# Changes to a nanobody against a BppU N-terminal domain-containing protein

This site on the BppU N-terminal domain-containing protein from Marivita poses a mixed chemical problem. Its strands and loops present backbone hydrogen-bonding groups, hydrophobic side chains and charges of both signs, all of which a binder must accommodate together. Every structure and binding outcome below is computed, and none is measured.

Target sequence: MKQNDTGPALAVTLIDIDPFGGEAVVDLKSGSTVVFNMRLRGSQVKKVDRAASVITNSALGEVEYRWSASDTDTPGRYEGEFEVTFADGAVLTYPREGYIPIPIGDDIG

Starting nanobody: QVQLQESGGGLVQPGGSLRLSCAASGSLSSGTSVGWYRQPPGKQREWVATIASRGVLIYADSVKGRFAISRDNAKNTVYLQMNDLKPEDTAVYYCNAEDDDYESWGQGTQVTVSS

Here is the predicted structure of the unmutated complex.
Amino acid sequence: MKQNDTGPALAVTLIDIDPFGGEAVVDLKSGSTVVFNMRLRGSQVKKVDRAASVITNSALGEVEYRWSASDTDTPGRYEGEFEVTFADGAVLTYPREGYIPIPIGDDIG
Amino acid sequence: QVQLQESGGGLVQPGGSLRLSCAASGSLSSGTSVGWYRQPPGKQREWVATIASRGVLIYADSVKGRFAISRDNAKNTVYLQMNDLKPEDTAVYYCNAEDDDYESWGQGTQVTVSS
Repeated sequence: MKQNDTGPALAVTLIDIDPFGGEAVVDLKSGSTVVFNMRLRGSQVKKVDRAASVITNSALGEVEYRWSASDTDTPGRYEGEFEVTFADGAVLTYPREGYIPIPIGDDIG
Repeated sequence: QVQLQESGGGLVQPGGSLRLSCAASGSLSSGTSVGWYRQPPGKQREWVATIASRGVLIYADSVKGRFAISRDNAKNTVYLQMNDLKPEDTAVYYCNAEDDDYESWGQGTQVTVSS
């Protein structure tokens, strides 16, 4: 995506791995909330800090984060993650290891 | 640093399907993200889909609902299942593996969607 872009939304499907190595979508069930975190690679400062995200299909683990212009105003290689708080209070981060790579390129204006 | 090899490209009619494979020469770490990119004739390379580590699937709007990315950890291979192919899907398709320490690209496989 390019600097200052606010579309399209970051739309993702969250997946877990079962003990036998199988992959399944995360059933978010009712009452869950999701936030998005993003930082520039190597930075300790979050560019996006626990920003509210939309659950678009809870049974199928589908969520999206809608960009603001301030999220994308600086080019770089960013790392993102979604944090789910379930109705029972459990908090899990996706992906469970690593990160979502989010490259924001220069805007040649 | 792992080497990536794409395969599965070819000529297909509109509405058809293909499955691309991206085989890694060594183990991909659990934190490695794998993406598919494509370069249409005369255009810049564009992102298609990503499996971020082992927990997040992401698709470009133009392929959502038609393409499915998956990972077979036992084979160190990532797949792109392409259904309902359209002429605008014609491109050289590349896979990419990325983490904090490195980025690797495959050589590409040609997909042509034509009557």

Residues are numbered sequentially, without an antibody numbering scheme. Each design is compared with its parent, the best design up to that point.

## Lysine in place of Ser53, tryptophan in place of Gly55

Engineered into the starting nanobody, these CDR2 changes greatly loosen predicted binding. In the parent, Ser53 touches target Pro95 and hydrogen-bonds to the backbone of Glu97 and Tyr99, while Gly55 pairs backbone to backbone with target Ile15. The new design yields no reliable pose. Crowding is plausible, but neither change can be singled out.

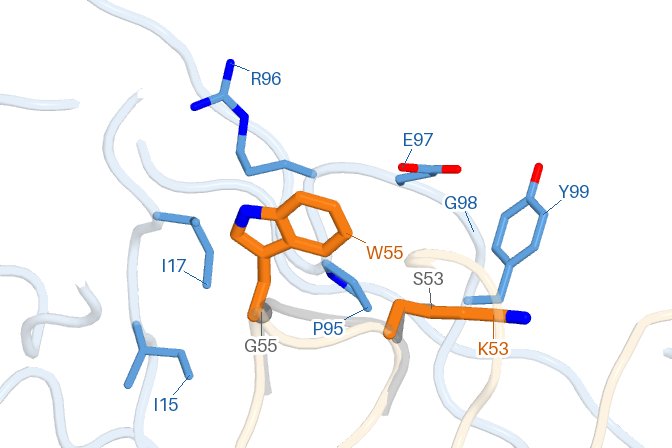
Lys53 and Trp55 near target Ile15, Pro95 and Glu97, with old side chains gray, new ones orange and target residues blue. These views use one predicted model apiece and draw its polar contacts as dashes; the text follows the consensus of the predictions, so the two can differ.

## Lysine in place of Ser30, tyrosine in place of Glu103

With these changes, predicted binding rises, and the design becomes the parent. In CDR1, Lys30 rests against target Glu97, to which serine hydrogen-bonded. In CDR3, Tyr103 only grazes target Arg77, as glutamate did. Binder Asp99 and Asp100 gain backbone hydrogen bonds to target Arg41, while Ser53 loses its bond to target Tyr99. This design alone cannot apportion the credit.

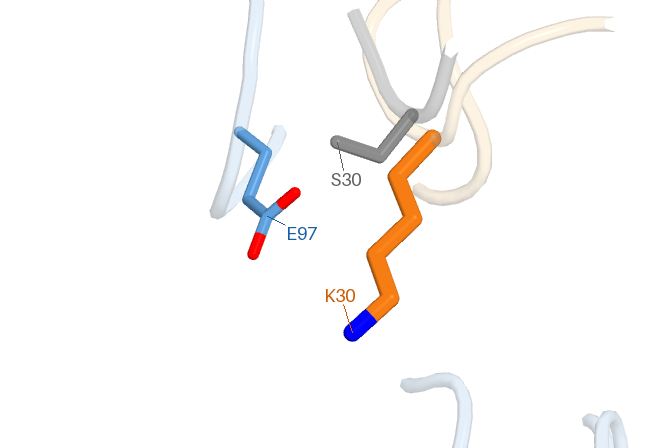
Lysine in place of Ser30, beside target Glu97.

## Glutamate in place of Tyr103

Given this reversion, the design is expected to fall short of the parent. Either residue only brushes target Arg77, but the new backbone bonds to Arg41 disappear, as does contact between binder Glu98 and target Pro101. In this background tyrosine appears to help indirectly, perhaps by positioning CDR3, and it stays.

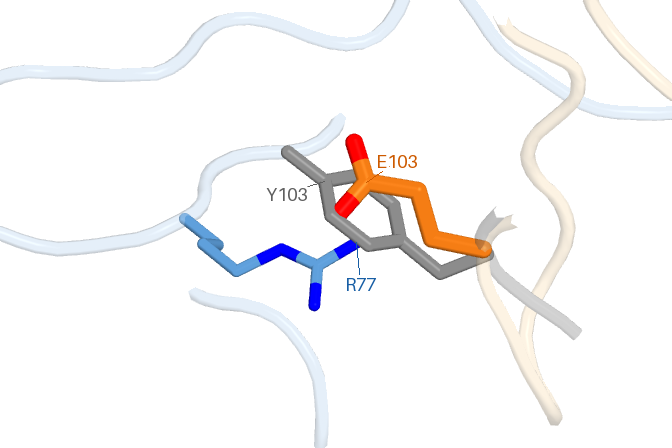
Glutamate in place of Tyr103, near target Arg77.

## Glycine in place of Ser53

This change pushes predicted binding upward and is carried forward. Glycine gives up serine's hydrogen bond to target Glu97 and only skims the loop around it. Neighboring binder Arg54, however, now lies against Glu97 and forms backbone bonds with it and Arg96. Glycine's flexibility may allow this closer fit, apparently outweighing binder Glu98's lost contacts with target Tyr99 and Pro101.

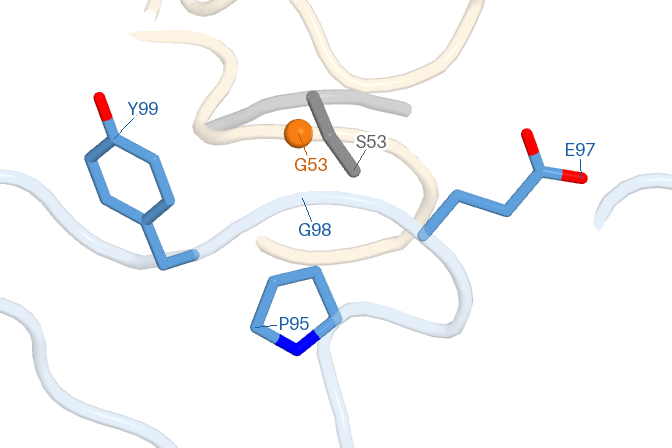
Glycine in place of Ser53, beside target Pro95, Glu97, Gly98 and Tyr99.

## Leucine in place of Ala52

Leucine at this CDR2 position makes predicted binding much worse. Alanine's methyl group sits against target Ile100, whereas the leucine design has no dependable pose. The space probably cannot hold a larger side chain, even a hydrophobic one.

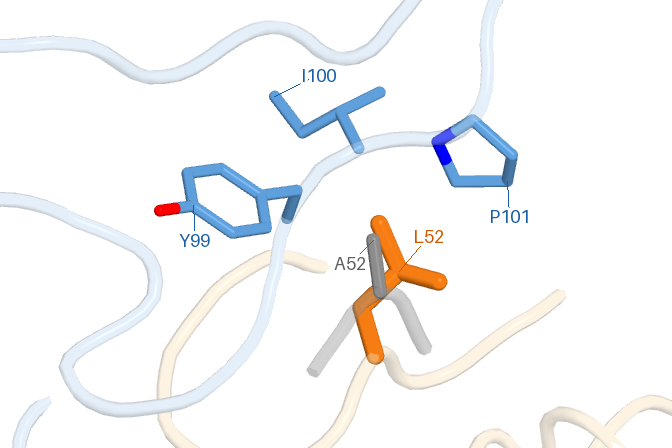
Leucine in place of Ala52, with target Tyr99, Ile100 and Pro101.

## Methionine in place of Leu57

Introduced into the parent's CDR2, methionine loosens predicted binding. Both residues pair with the backbone of target Thr13 and lean on Ile15, so the contacts do not explain the loss. Leu57 stays.

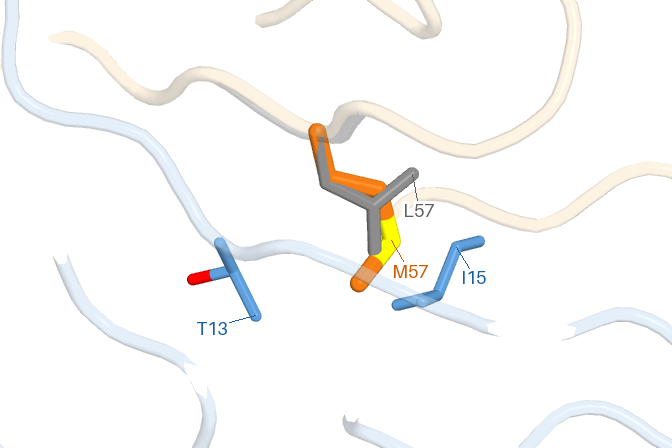
Methionine in place of Leu57, beside target Thr13 and Ile15.

## Asparagine in place of Asp99

With asparagine in place, predicted binding rises, giving a new parent. The backbone bond to target Arg41 persists, and binder Glu98 recovers its hydrogen bond to target Tyr99 and its contact with Pro101. Removing a charge from the acidic CDR3 may let the loop settle more favorably.

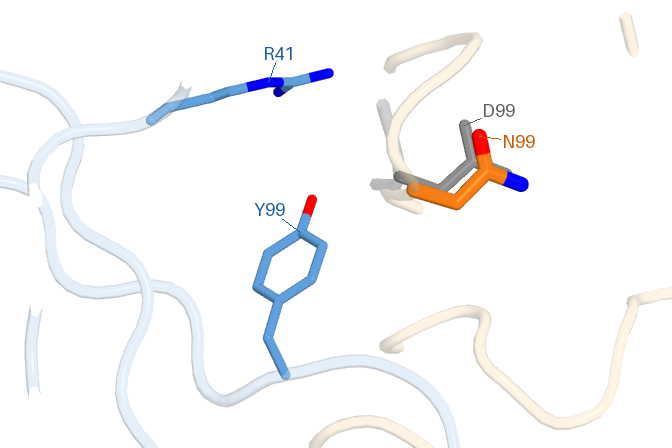
Asparagine in place of Asp99, near target Arg41 and Tyr99.

## Leucine in place of Gly55, tyrosine in place of Leu57

Given both changes, the design is expected to fall far short of the parent. Both positions keep their backbone bonds. Leu55 adds contacts with target Ile15, Asp16, Ile17 and Arg96, and Tyr57 hydrogen-bonds to target Glu23. Yet binder Arg54 loses its contact with target Ile17 and its backbone bonds to Arg96 and Glu97. The added bulk may displace it, although the two changes are not separated here.

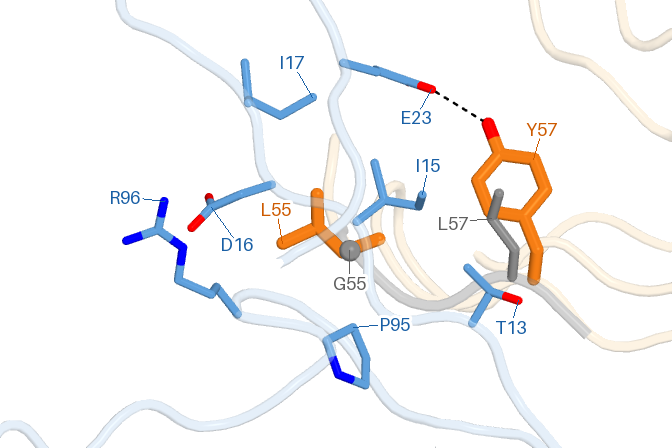
Leu55 and Tyr57 with target Thr13, Ile15, Ile17, Glu23 and Arg96.

## Valine in place of Ile58, asparagine in place of Asp100

Together, these changes leave predicted binding about where it was, and neither is kept. In CDR2, the shorter Val58 retains target Val12 but loses Leu10. Asn100 removes a negative charge near target Glu79 but forfeits the backbone bond to Arg41. Elsewhere, binder Ile51 meets target Ile15, and binder Arg71 forms a salt bridge with target Glu23. Gains and losses may cancel.

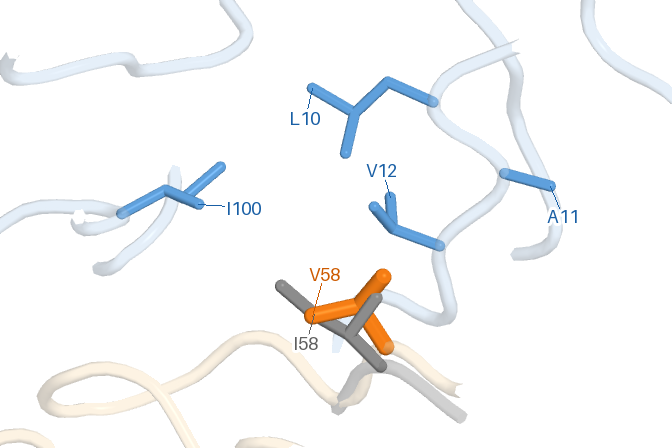
Valine in place of Ile58, near target Leu10, Val12 and Ile100.

## Isoleucine in place of Gly55

This single change worsens predicted binding sharply. The pose shifts, and Ile55 trades the backbone bond to target Ile15 for contacts with Val12, Leu14, Tyr94, Pro95 and Ile100. Binder Arg54 loses its hold on target Arg96 and Glu97, and new contacts from framework Tyr37 and Trp47 do not compensate. As every replacement of Gly55 tried accompanies a large loss, the original fit probably depends on glycine's small size or backbone freedom.

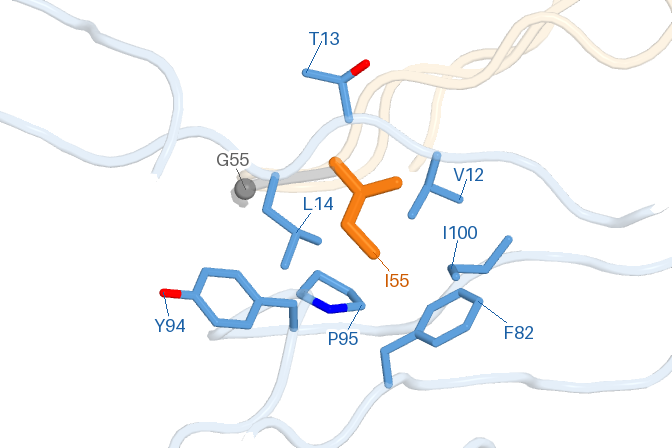
Isoleucine in place of Gly55, among target Val12, Leu14, Tyr94, Pro95 and Ile100.

## Leucine in place of Val56

Engineered into CDR2, leucine loosens predicted binding. Valine nestles among target Val12, Tyr94, Pro95 and Ile100, and leucine keeps these partners while also reaching Leu14 and Phe82. The extra reach may overfill the pocket, or valine's branching may better suit an extended backbone. Val56 stays.

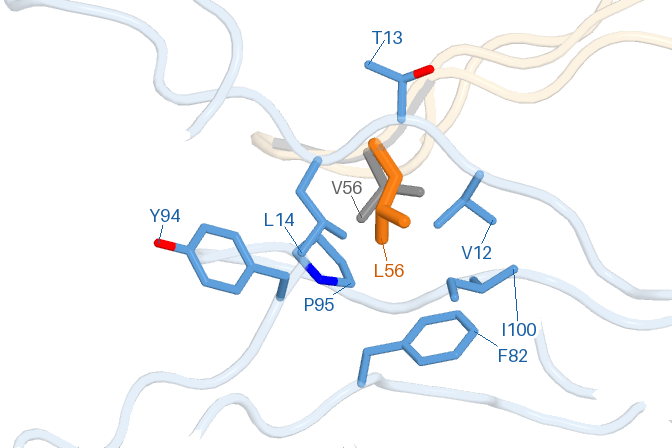
Leucine in place of Val56, among target Val12, Leu14, Phe82, Tyr94, Pro95 and Ile100.

## Lysine in place of Ile51, phenylalanine in place of Ala52

With these CDR2 changes, predicted binding falls steeply. In the parent, Ile51 has only marginal contact with target Glu23, and Ala52 abuts target Ile100. No credible pose emerges for the new design. The result agrees with the crowding inferred for Leu52, but lysine may also contribute.

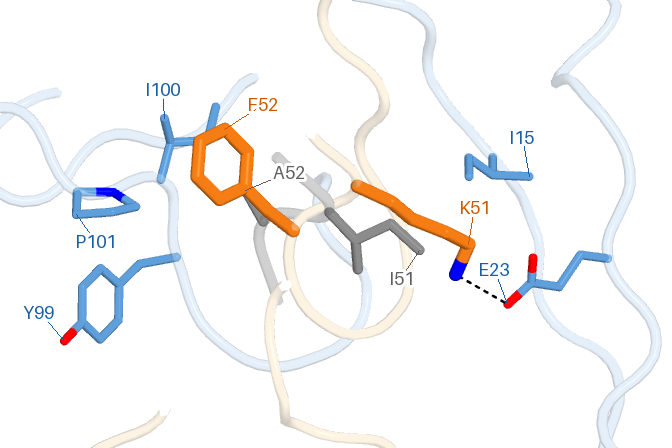
Lys51 and Phe52 with target Ile15, Glu23, Tyr99, Ile100 and Pro101.

## Asparagine in place of Ser33

Given this CDR1 change, the design is expected to bind less well than the parent. Asparagine still touches target Pro101 but lacks serine's hydrogen bond to the Tyr99 backbone. Binder Glu98 also loses its bond to Tyr99 and its contact with Pro101. The short hydroxyl seems better placed than the longer amide, so Ser33 stays.

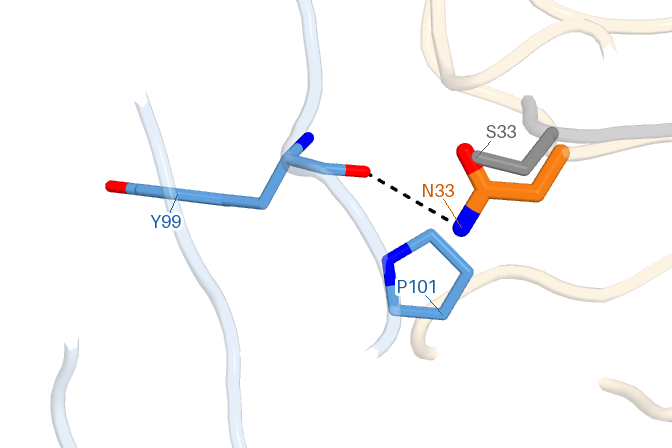
Asparagine in place of Ser33, beside target Tyr99 and Pro101.

## Asparagine in place of Asp100

On its own, this change leaves predicted binding essentially unmoved and is not kept. Asn100 makes only glancing contact with target Glu79 and Tyr99. Relief of the repulsion from Glu79 may be offset by loss of the backbone bond to Arg41.

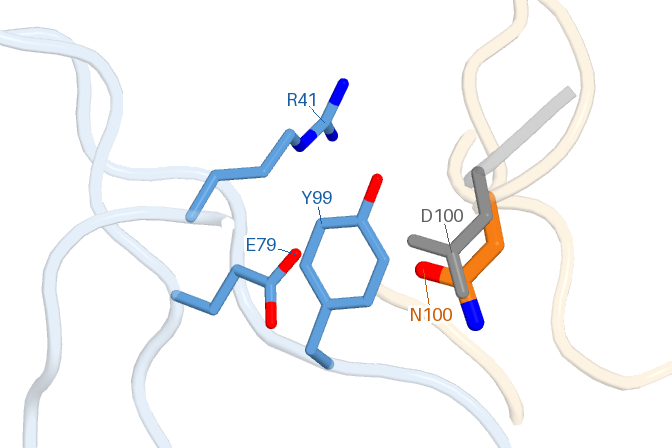
Asparagine in place of Asp100, near target Arg41, Glu79 and Tyr99.

## Asparagine in place of Val56

Predicted binding worsens greatly with this change. The pose shifts, and of valine's partners, target Val12, Tyr94, Pro95 and Ile100, only Pro95 remains. Burying a polar amide among these side chains is probably costly. Taken with the leucine result, this suggests that both size and hydrophobicity matter here.

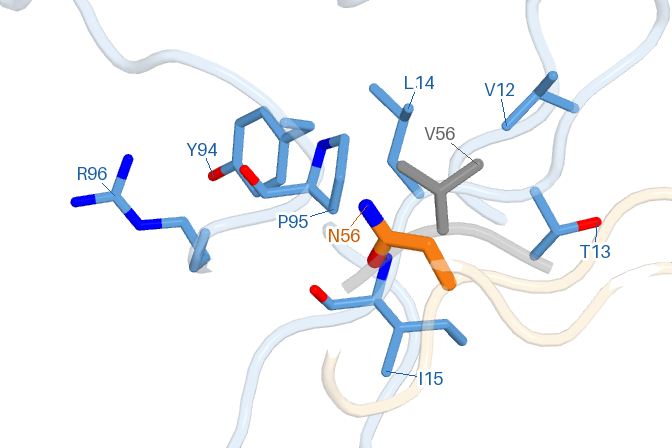
Asparagine in place of Val56, with target Val12, Tyr94 and Pro95.

## Methionine in place of Ile58, glutamate in place of Tyr103

Engineered into the parent, this pair tightens predicted binding and is kept. Met58 retains target Val12 and exchanges Leu10 for Ile100. Tyr103 had no stable target contact, whereas Glu103 now forms a salt bridge with Arg77, and binder Asp100 gains a backbone bond to target Tyr99. The same reversion was unfavorable in an earlier parent, so its effect may depend on context. Neither change can be credited alone.

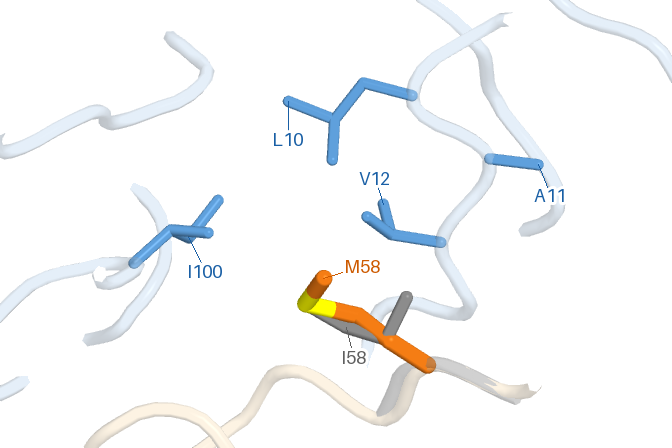
Methionine in place of Ile58, near target Leu10, Val12 and Ile100.

## The resulting design

The last design is the best overall, with a confidently modelled interface and far better predicted binding than the start. It carries Lys30, Gly53, Met58 and Asn99, with position 103 back at its original glutamate.

Final sequence: QVQLQESGGGLVQPGGSLRLSCAASGSLSKGTSVGWYRQPPGKQREWVATIAGRGVLMYADSVKGRFAISRDNAKNTVYLQMNDLKPEDTAVYYCNAENDDYESWGQGTQVTVSS

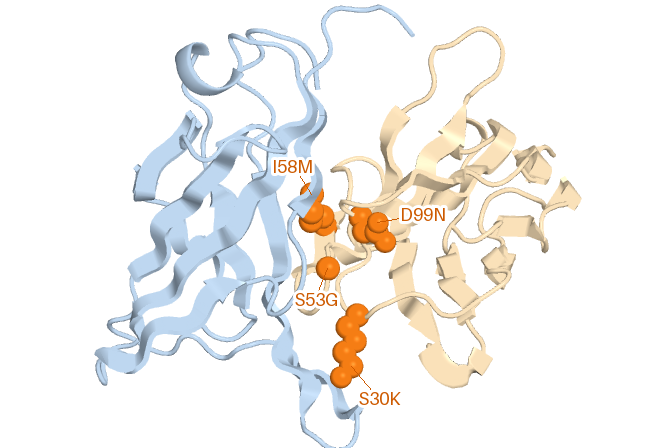
The final complex, with the target pale blue, the binder pale orange and side chains that differ from the start as orange spheres.

## What this target wants from a binder

The predictions favor a close-fitting CDR2 that bonds to the target's backbone, with binder Gly55 and Leu57 meeting target Ile15 and Thr13, and binder Arg54 meeting target Arg96 and Glu97. Small residues suit this segment: alanine at 52 and glycine at 53 and 55. Position 56 favors a compact hydrophobe, valine, in the pocket of target Val12, Tyr94, Pro95 and Ile100. Leucine is preferred to methionine at 57, while methionine fits at 58.

Around this core, the predictions favor serine's hydroxyl at binder position 33, bonded to the target's Tyr99 backbone, and neutral asparagine at 99. The best model also matches charges, with binder Lys30 and Arg54 beside target Glu97, Glu98 bridging target Arg41 and Arg77, Asp100 bridging Arg41, and Glu103 bridging Arg77. Position 100 tolerated asparagine in an earlier parent, and the preference at 103 appears to depend on context.

The predictions disfavor bulk at binder positions 52 and 55, a larger or polar side chain at 56, and changes that gain side-chain contacts at the expense of CDR2's backbone hydrogen bonds.